User: A phenylalanine stands out on a helix of phosphopantetheine adenylyltransferase from Chloroflexota, near a strand with two consecutive cysteines. What does this site want from a minibinder?

The target sequence: MIRALYPGTFDPMHNGHIDIAQRAASIFDELVIGVYDAPPKKLLFNTEERVALVRQALAHLPNCSIVSFTGLTVECARSIDAGVIVRGLRNVADFEFEYQIGLANRKMAPEIELCCLVSSTEYIYLSSTIVKEVAGLDGDISAWVHPLIAQAMAARIAENRAGGPSANLPAQKGVTKTRGKLTHHG

The starting binder, 64 residues long: SILDKFEDPEKKEIFLRVARAAVKEFEGLLDDEDLSDEEVARRYERLSQEFIILVRFFGYFILQ

Backbone model:
Amino acid sequence: MIRALYPGTFDPMHNGHIDIAQRAASIFDELVIGVYDAPPKKLLFNTEERVALVRQALAHLPNCSIVSFTGLTVECARSIDAGVIVRGLRNVADFEFEYQIGLANRKMAPEIELCCLVSSTEYIYLSSTIVKEVAGLDGDISAWVHPLIAQAMAARIAENRAGGPSANLPAQKGVTKTRGKLTHHG
Amino acid sequence: SILDKFEDPEKKEIFLRVARAAVKEFEGLLDDEDLSDEEVARRYERLSQEFIILVRFFGYFILQ
């Protein structure tokens, strides 16, 4: 029984992320998606919303579950008995960055392996930042994200425009996100 | 072979699963999925010598 952790912010999850998740779910017995419970900054969705959208986008993977977490990725992996952390790569620069992080993780948790999967060529230029920029300019993102995520993004962008600049700050003080380091959603 | 270097059965199994996925993807869907563990390891070693292909399936355990 080999459990893998695929951590990320996923704001939003795009088709490159889904590609990596599908490949990891086919390699390992169980796949856990770890959604960072990061402090609000320029995120389009809060943690609970990102977890819900990830669950919808990956509903076709029967061995996939979702958690949110704070702190170090290796601590999350230990808490769920994941023997491997999965990362997605687009290019050589991503590899050098993941290699350095991997050396630090190996020192802290030598029992946990790093598996880097490279995105398919049609997704190599895709990032959540690019998806948000194009959607914010009313561009067509349907080739890049799950249809339910495209719908949620359109609704959220419309909400933000109606509220104006001062309403960009979601009022989520994280009352529930600091009760514990790990929240199961699966 | 590289399989003889593994002391931890779980790490060996993780390596073999990643190696099978890499061999299947880069040697095409035409490859026979009934390859032995030794043949998979040998093909993965050849793929890892091709720097670009290694990037797609690089596992951390090869950084000893």

Expert: Each design is compared with the parent sequence, the best binder so far, and all mutations are in the binder. Both the structures and the binding changes are computed, not measured.

User: What does A21I do in the first helix?

Expert: It is predicted to impair binding, so Ala21 stays. Neither version can be placed reliably on the target, so contacts cannot explain the difference.

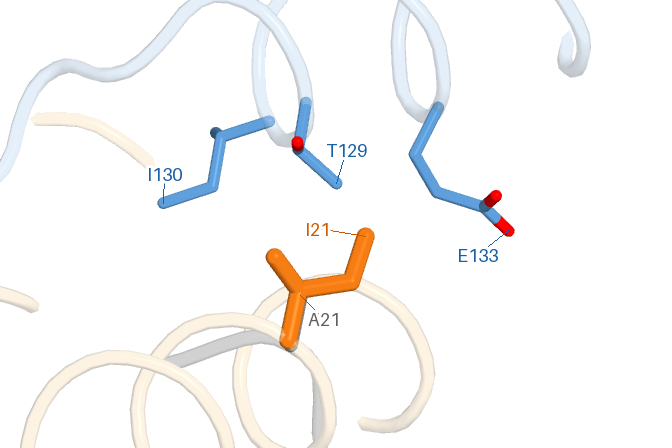
A21I overlaid near target Thr129, Ile130 and Glu133, with the old side chain gray, the new one orange and target residues blue. Dashes in these pictures mark polar contacts in a single prediction; a bond that most other predictions lack is treated as absent in the text.

User: What about I53V, R56K and F57M in the second helix?

Expert: Predicted affinity is far higher, and this becomes the parent sequence. The binder now has a well-defined placement. Its Val53 nestles against target Leu89, Val92 and Val118, and its Met57 against target Phe95, Cys115 and Cys116. Binder Lys56 lies along target Val92 and Phe95 and forms a salt bridge with Glu96. Smaller side chains may fit this largely hydrophobic surface better, though no single mutation can take the credit.

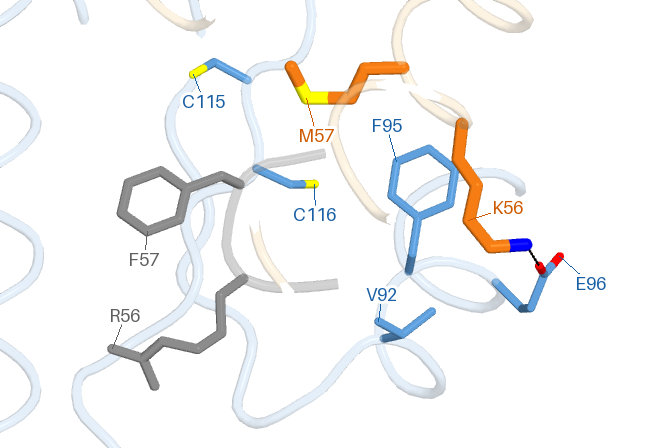
F57M and R56K overlaid beside target Val92, Phe95, Glu96, Cys115 and Cys116.

User: And E25K with Y60H?

Expert: The pair is predicted to impair binding severely and is dropped. The binder's placement becomes uncertain. In the parent sequence, first-helix Glu25 forms a salt bridge with target Arg23, which a lysine would probably repel. Second-helix Tyr60 rests among target residues including Tyr99, Leu103 and Arg106, and hydrogen-bonds to the Gly102 backbone. Either change could contribute.

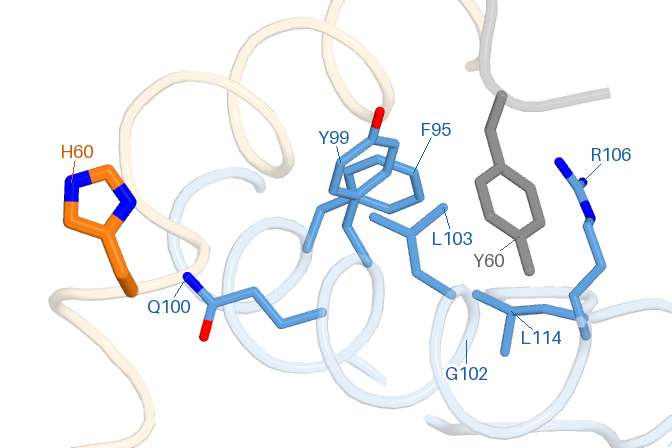
Y60H laid onto the parent pose, with target Tyr99, Gly102, Leu103 and Arg106.

User: How do E10Q and F61I fare, one in each helix?

Expert: They are predicted to improve binding, and both carry forward. Binder Gln10 grazes target Gly83 and Glu111, where glutamate has no lasting contact. Binder Ile61 meets target Glu113, as phenylalanine does. Binder Lys11 also gains a hydrogen bond to the backbone of target Pro110. Removing a negative charge near target glutamates may help, but the two effects are not separated.

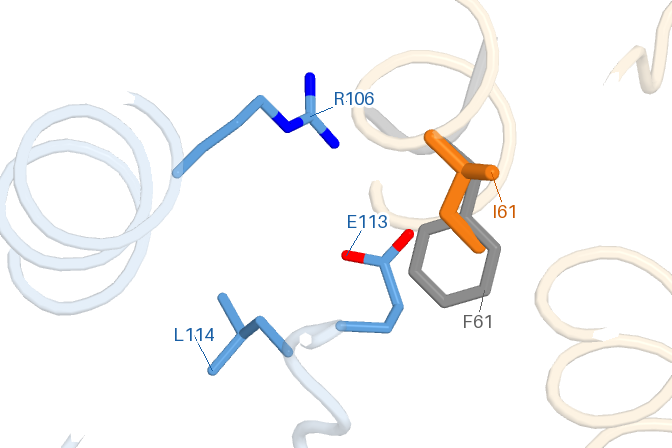
F61I beside target Arg106, Glu113 and Leu114.

User: What happens with R42Y, early in the second helix?

Expert: Predicted affinity is much lower, so Arg42 remains. The arginine only brushes target Thr121 and Glu122. Tyrosine settles against that threonine, while binder Glu45 loses its contact there. Giving up a positive charge near target Glu122 may matter, although such modest contact changes hardly explain so large a drop.

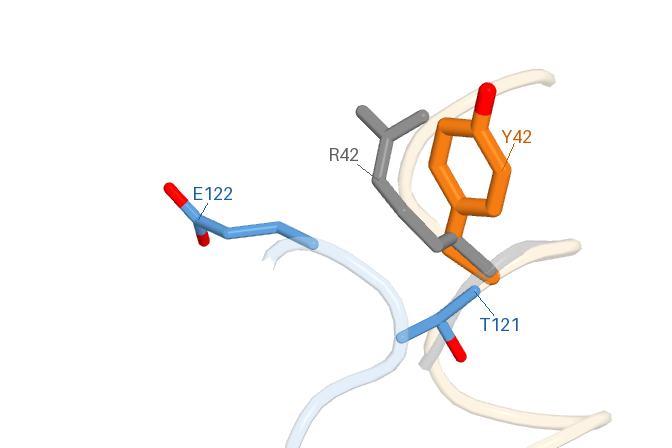
R42Y beside target Thr121 and Glu122.

User: And M57V?

Expert: This design is predicted to impair binding sharply and is set aside. Binder Met57 reaches target Phe95, Cys115 and Cys116, whereas valine keeps only Phe95, probably being too short to reach the strand. Despite new contacts with target Glu111 and Glu113, others disappear, including binder Glu25's salt bridge to target Arg23.

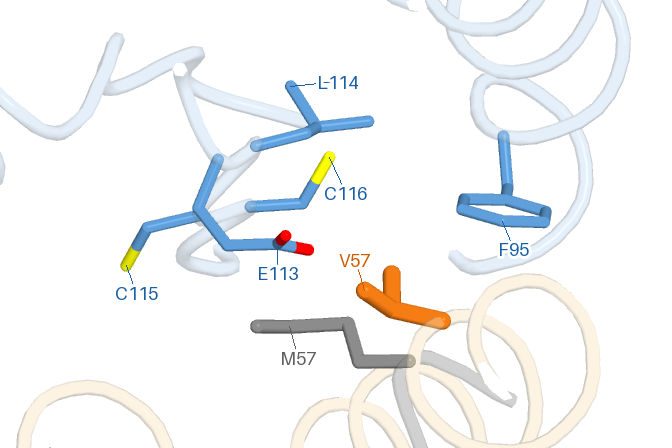
M57V with target Phe95, Cys115 and Cys116.

User: What does E50Q do, midway along the second helix?

Expert: Predicted affinity is higher, and Gln50 joins the parent sequence. Like glutamate, it touches target Val118 and hydrogen-bonds to its backbone, but it adds a bond to the backbone of target Cys116. An amide can both donate and accept hydrogen bonds, which probably suits an exposed strand edge.

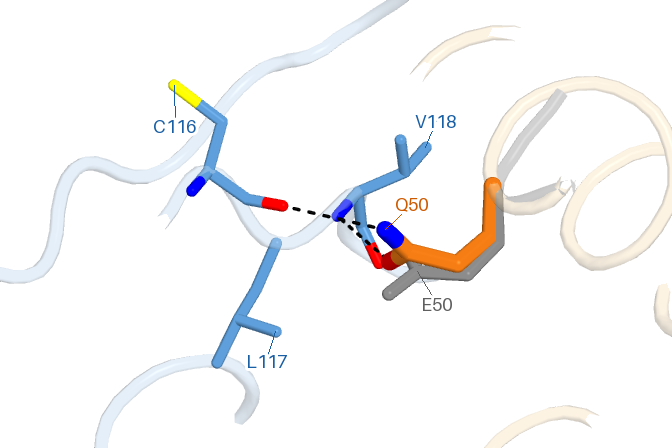
E50Q beside target Cys116, Leu117 and Val118.

User: How about Y60Q?

Expert: It is predicted to impair binding, so Tyr60 stays. The tyrosine contacts target Tyr99, Gly102, Leu103, Arg106 and Leu114, while glutamine holds no stable contact. The broad ring and its hydroxyl seem to provide a fit that a flexible amide cannot.

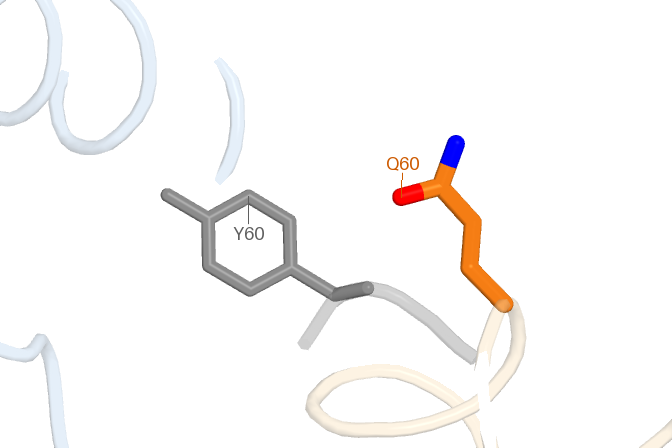
Y60Q in overlay, with no target residue close enough to be drawn.

User: What of K56F, Y60H and L63S together?

Expert: Predicted affinity is lower, and none is kept. Binder Phe56 still touches target Phe95 but gives up Val92 and the Glu96 salt bridge. Of tyrosine's partners, binder His60 retains only target Tyr99. Position 63, in the binder's tail, has no persistent contact either way, so the other two mutations are likelier causes.

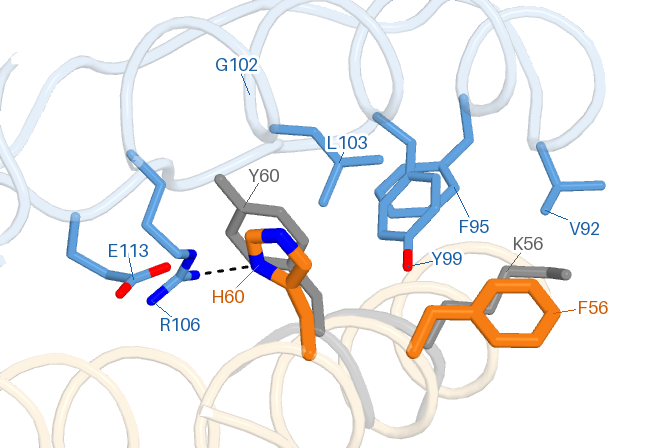
Y60H and K56F with target Val92, Phe95, Tyr99 and Arg106.

User: In the first helix, what do I14R and R17K do?

Expert: They are predicted to impair binding greatly and are discarded. No dependable binding arrangement emerges. In the parent sequence, Ile14 sits against target Ile2, Phe28 and Val84, a greasy patch likely to resist a charge. Binder Arg17 bonds to the backbone of target Ile27 and pairs with Asp29, a combination lysine may struggle to reproduce.

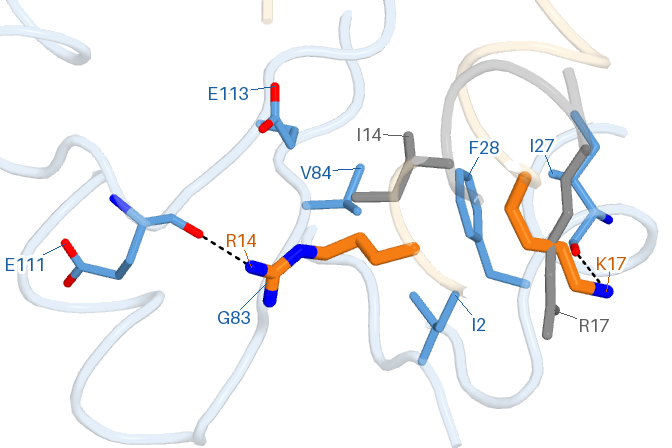
I14R and R17K near target Ile2, Ile27, Phe28 and Val84.

User: And I14F alone?

Expert: Predicted affinity is far lower, so Ile14 is retained. The binder's position is again unresolved. Phenylalanine is hydrophobic too, which suggests that the patch around target Phe28 is selective about size and shape.

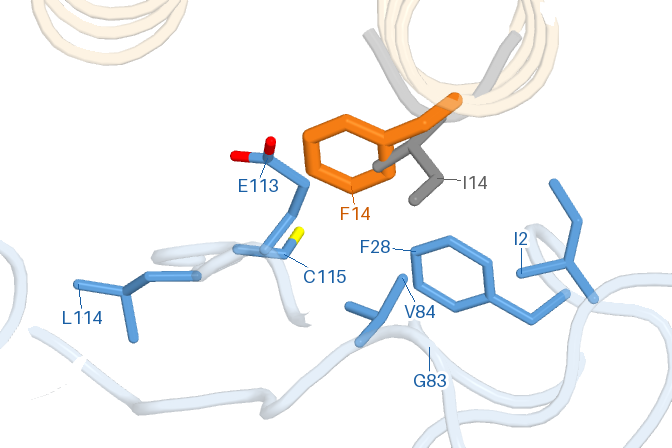
I14F near target Ile2, Phe28, Val84 and Cys115.

User: What follows from Q50V?

Expert: Valine is predicted to impair binding strongly, and Gln50 stays. Contact with target Val118 survives, but the hydrogen bonds to the Cys116 and Val118 backbone vanish, and several contacts shift elsewhere. Glutamine, glutamate and valine together suggest that this position benefits from bonding to the strand.

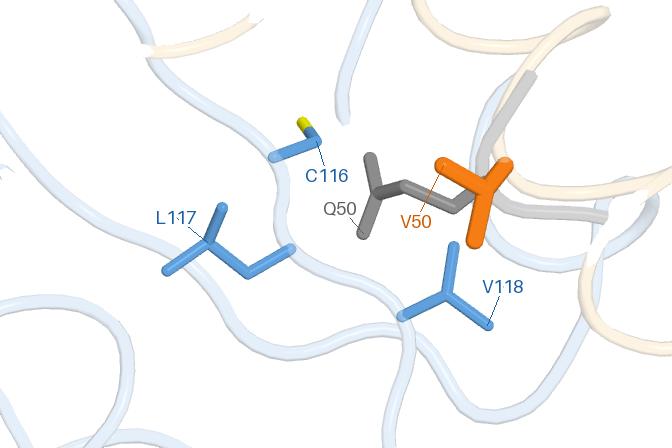
Q50V beside target Cys116, Leu117 and Val118.

User: What about Q64W at the binder's C-terminus?

Expert: Predicted affinity is lower, so it is not adopted. Tryptophan adds target Leu103 to the Arg106 contact that glutamine makes, but binder Tyr60 loses touch with target Leu114. The bulky ring may disturb the tyrosine's seating, so an extra contact need not be a net gain.

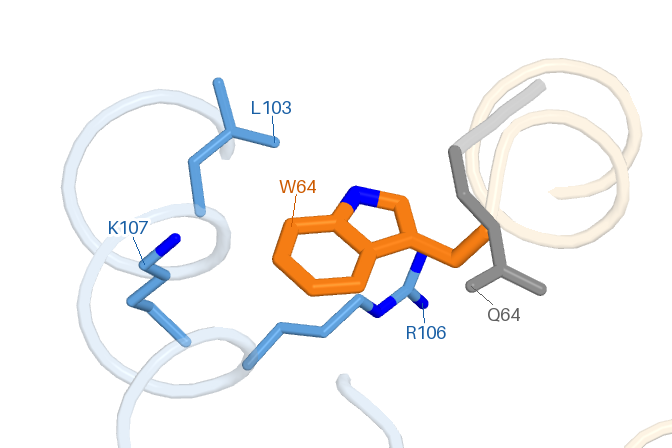
Q64W beside target Leu103, Arg106 and Lys107.

User: How do K56F and Y60H behave with binder Leu63 unchanged?

Expert: They are predicted to impair binding here too, and the parent sequence stands. Binder Phe56 again lacks the salt bridge to target Glu96. Binder His60 touches and hydrogen-bonds to target Arg106 but misses tyrosine's other partners. The setback therefore does not require L63S.

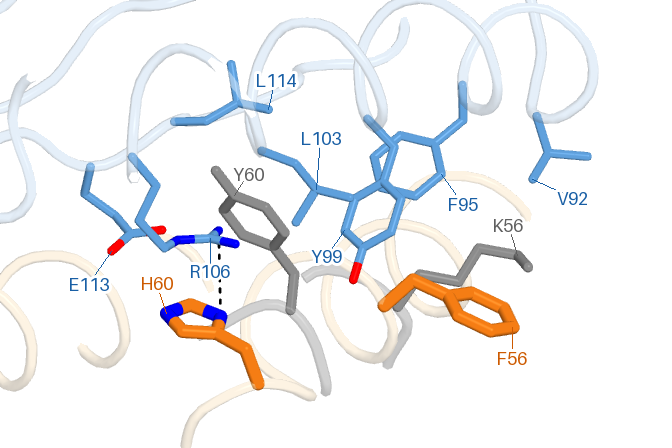
Y60H and K56F with target Phe95, Tyr99, Leu103 and Arg106.

User: Suppose K56F and Y60H come with E33D, in the loop between the helices?

Expert: Predicted affinity is again lower than for the parent sequence, which stays. Neither acid at binder position 33 engages the target consistently. Binder Phe56 meets only target Phe95, and binder His60 only target Arg106, so the loop change apparently cannot compensate for the reduced interface.

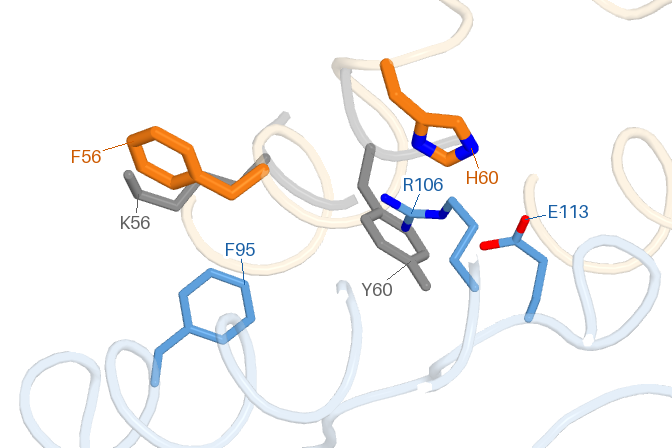
Y60H and K56F overlaid near target Phe95, Arg106 and Glu113.

User: What do L30D and Q49K do?

Expert: Together they are predicted to impair binding badly, and neither carries forward. The model cannot settle on a placement. In the parent sequence, second-helix Gln49 fits against target Asn91, Val92 and Val118 and bonds to the Val92 backbone, which lysine may fail to do. Binder Leu30 has no regular target partner, but aspartate there could destabilize the first helix.

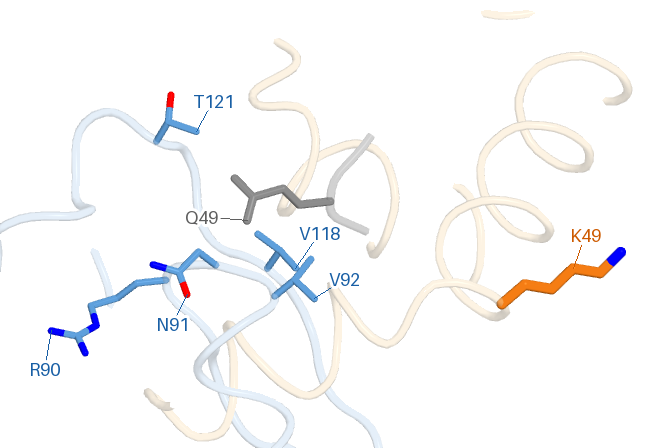
Q49K laid onto the parent pose, with target Asn91, Val92 and Val118.

User: And E13H, R42G and R46M?

Expert: Predicted affinity is much lower, so all three are dropped. Binder position 13 touches target Ile2 either way. Binder Gly42 loses arginine's contact with target Glu122 and may loosen the helix. Binder Met46 removes a like charge beside target Arg23, but forfeits contact with Ser119 and a hydrogen bond to the Val118 backbone. Each mutation's share is unknown.

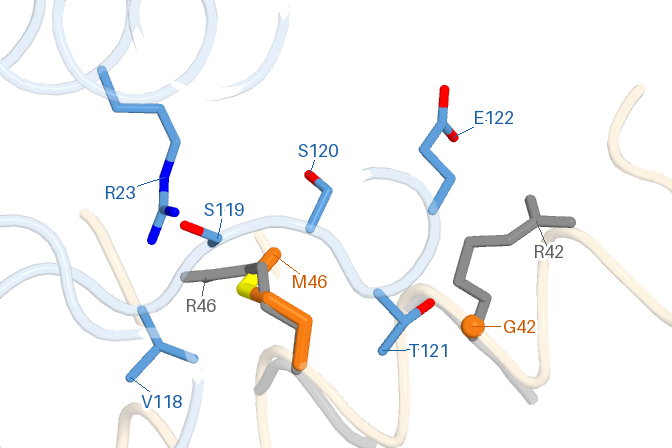
R46M and R42G with target Arg23, Val118, Ser120, Thr121 and Glu122.

User: How about K11L with I52M?

Expert: This pair is predicted to impair binding heavily and is not kept. Binder Leu11 still touches target Glu113 but loses lysine's salt bridge to it and the bond to the Pro110 backbone. Nearby, binder Ile14 and Arg17 lose some packing. In the second helix, binder Met52 meets target Val92 just as isoleucine does, which points toward K11L without proving it.

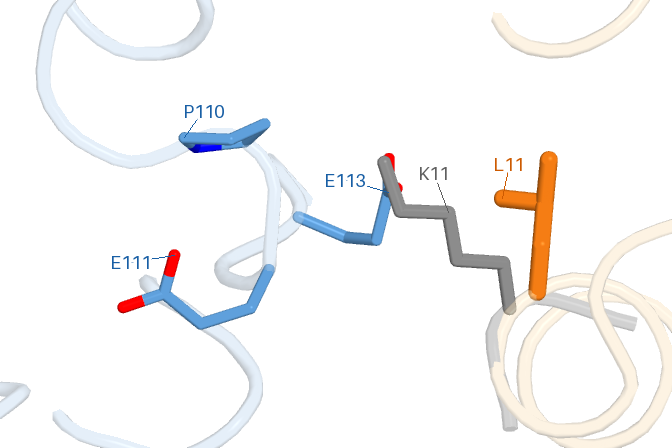
K11L beside target Pro110, Glu111 and Glu113.

User: Which design comes out best overall?

Expert: The one carrying E10Q, E50Q, I53V, R56K, F57M and F61I. Its predicted affinity is far higher than the starting binder's, and its interface is modelled with confidence.

Its sequence: SILDKFEDPQKKEIFLRVARAAVKEFEGLLDDEDLSDEEVARRYERLSQQFIVLVKMFGYIILQ

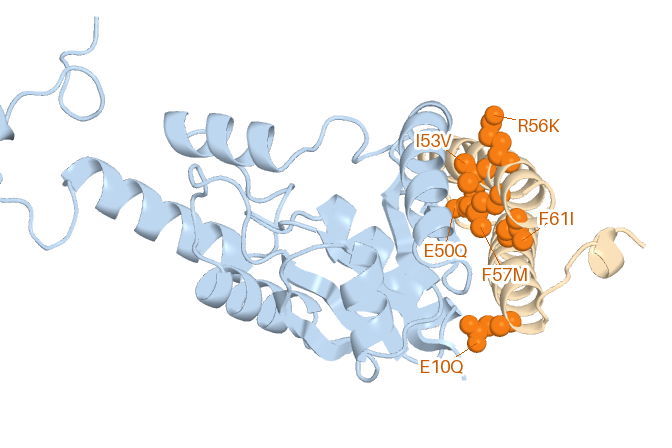
The whole final complex, with the target pale blue, the binder pale orange and side chains that differ from the start as orange spheres.

User: So what does this target want from a binder?

Expert: The predictions favor closely fitted hydrophobic side chains. Binder Val53 sits by target Leu89, Val92 and Val118, and the binder's long, flexible Met57 spans target Phe95 and the cysteines. Binder Ile14 suits the patch at target Phe28, while binder Tyr60 covers the target helix around Gly102.

They also favor polar groups that bond to the target's backbone, most clearly binder Gln50, with Arg17, Arg46 and Gln49 in similar roles. Salt bridges join binder Lys11, Arg17, Glu25 and Lys56 to target Glu113, Asp29, Arg23 and Glu96, respectively, though their support comes only from combined mutations.

On the binder, the predictions argue against an aromatic ring at position 14, valine at 50 or 57, tyrosine at 42, tryptophan at 64, and trading Tyr60 for a smaller polar residue.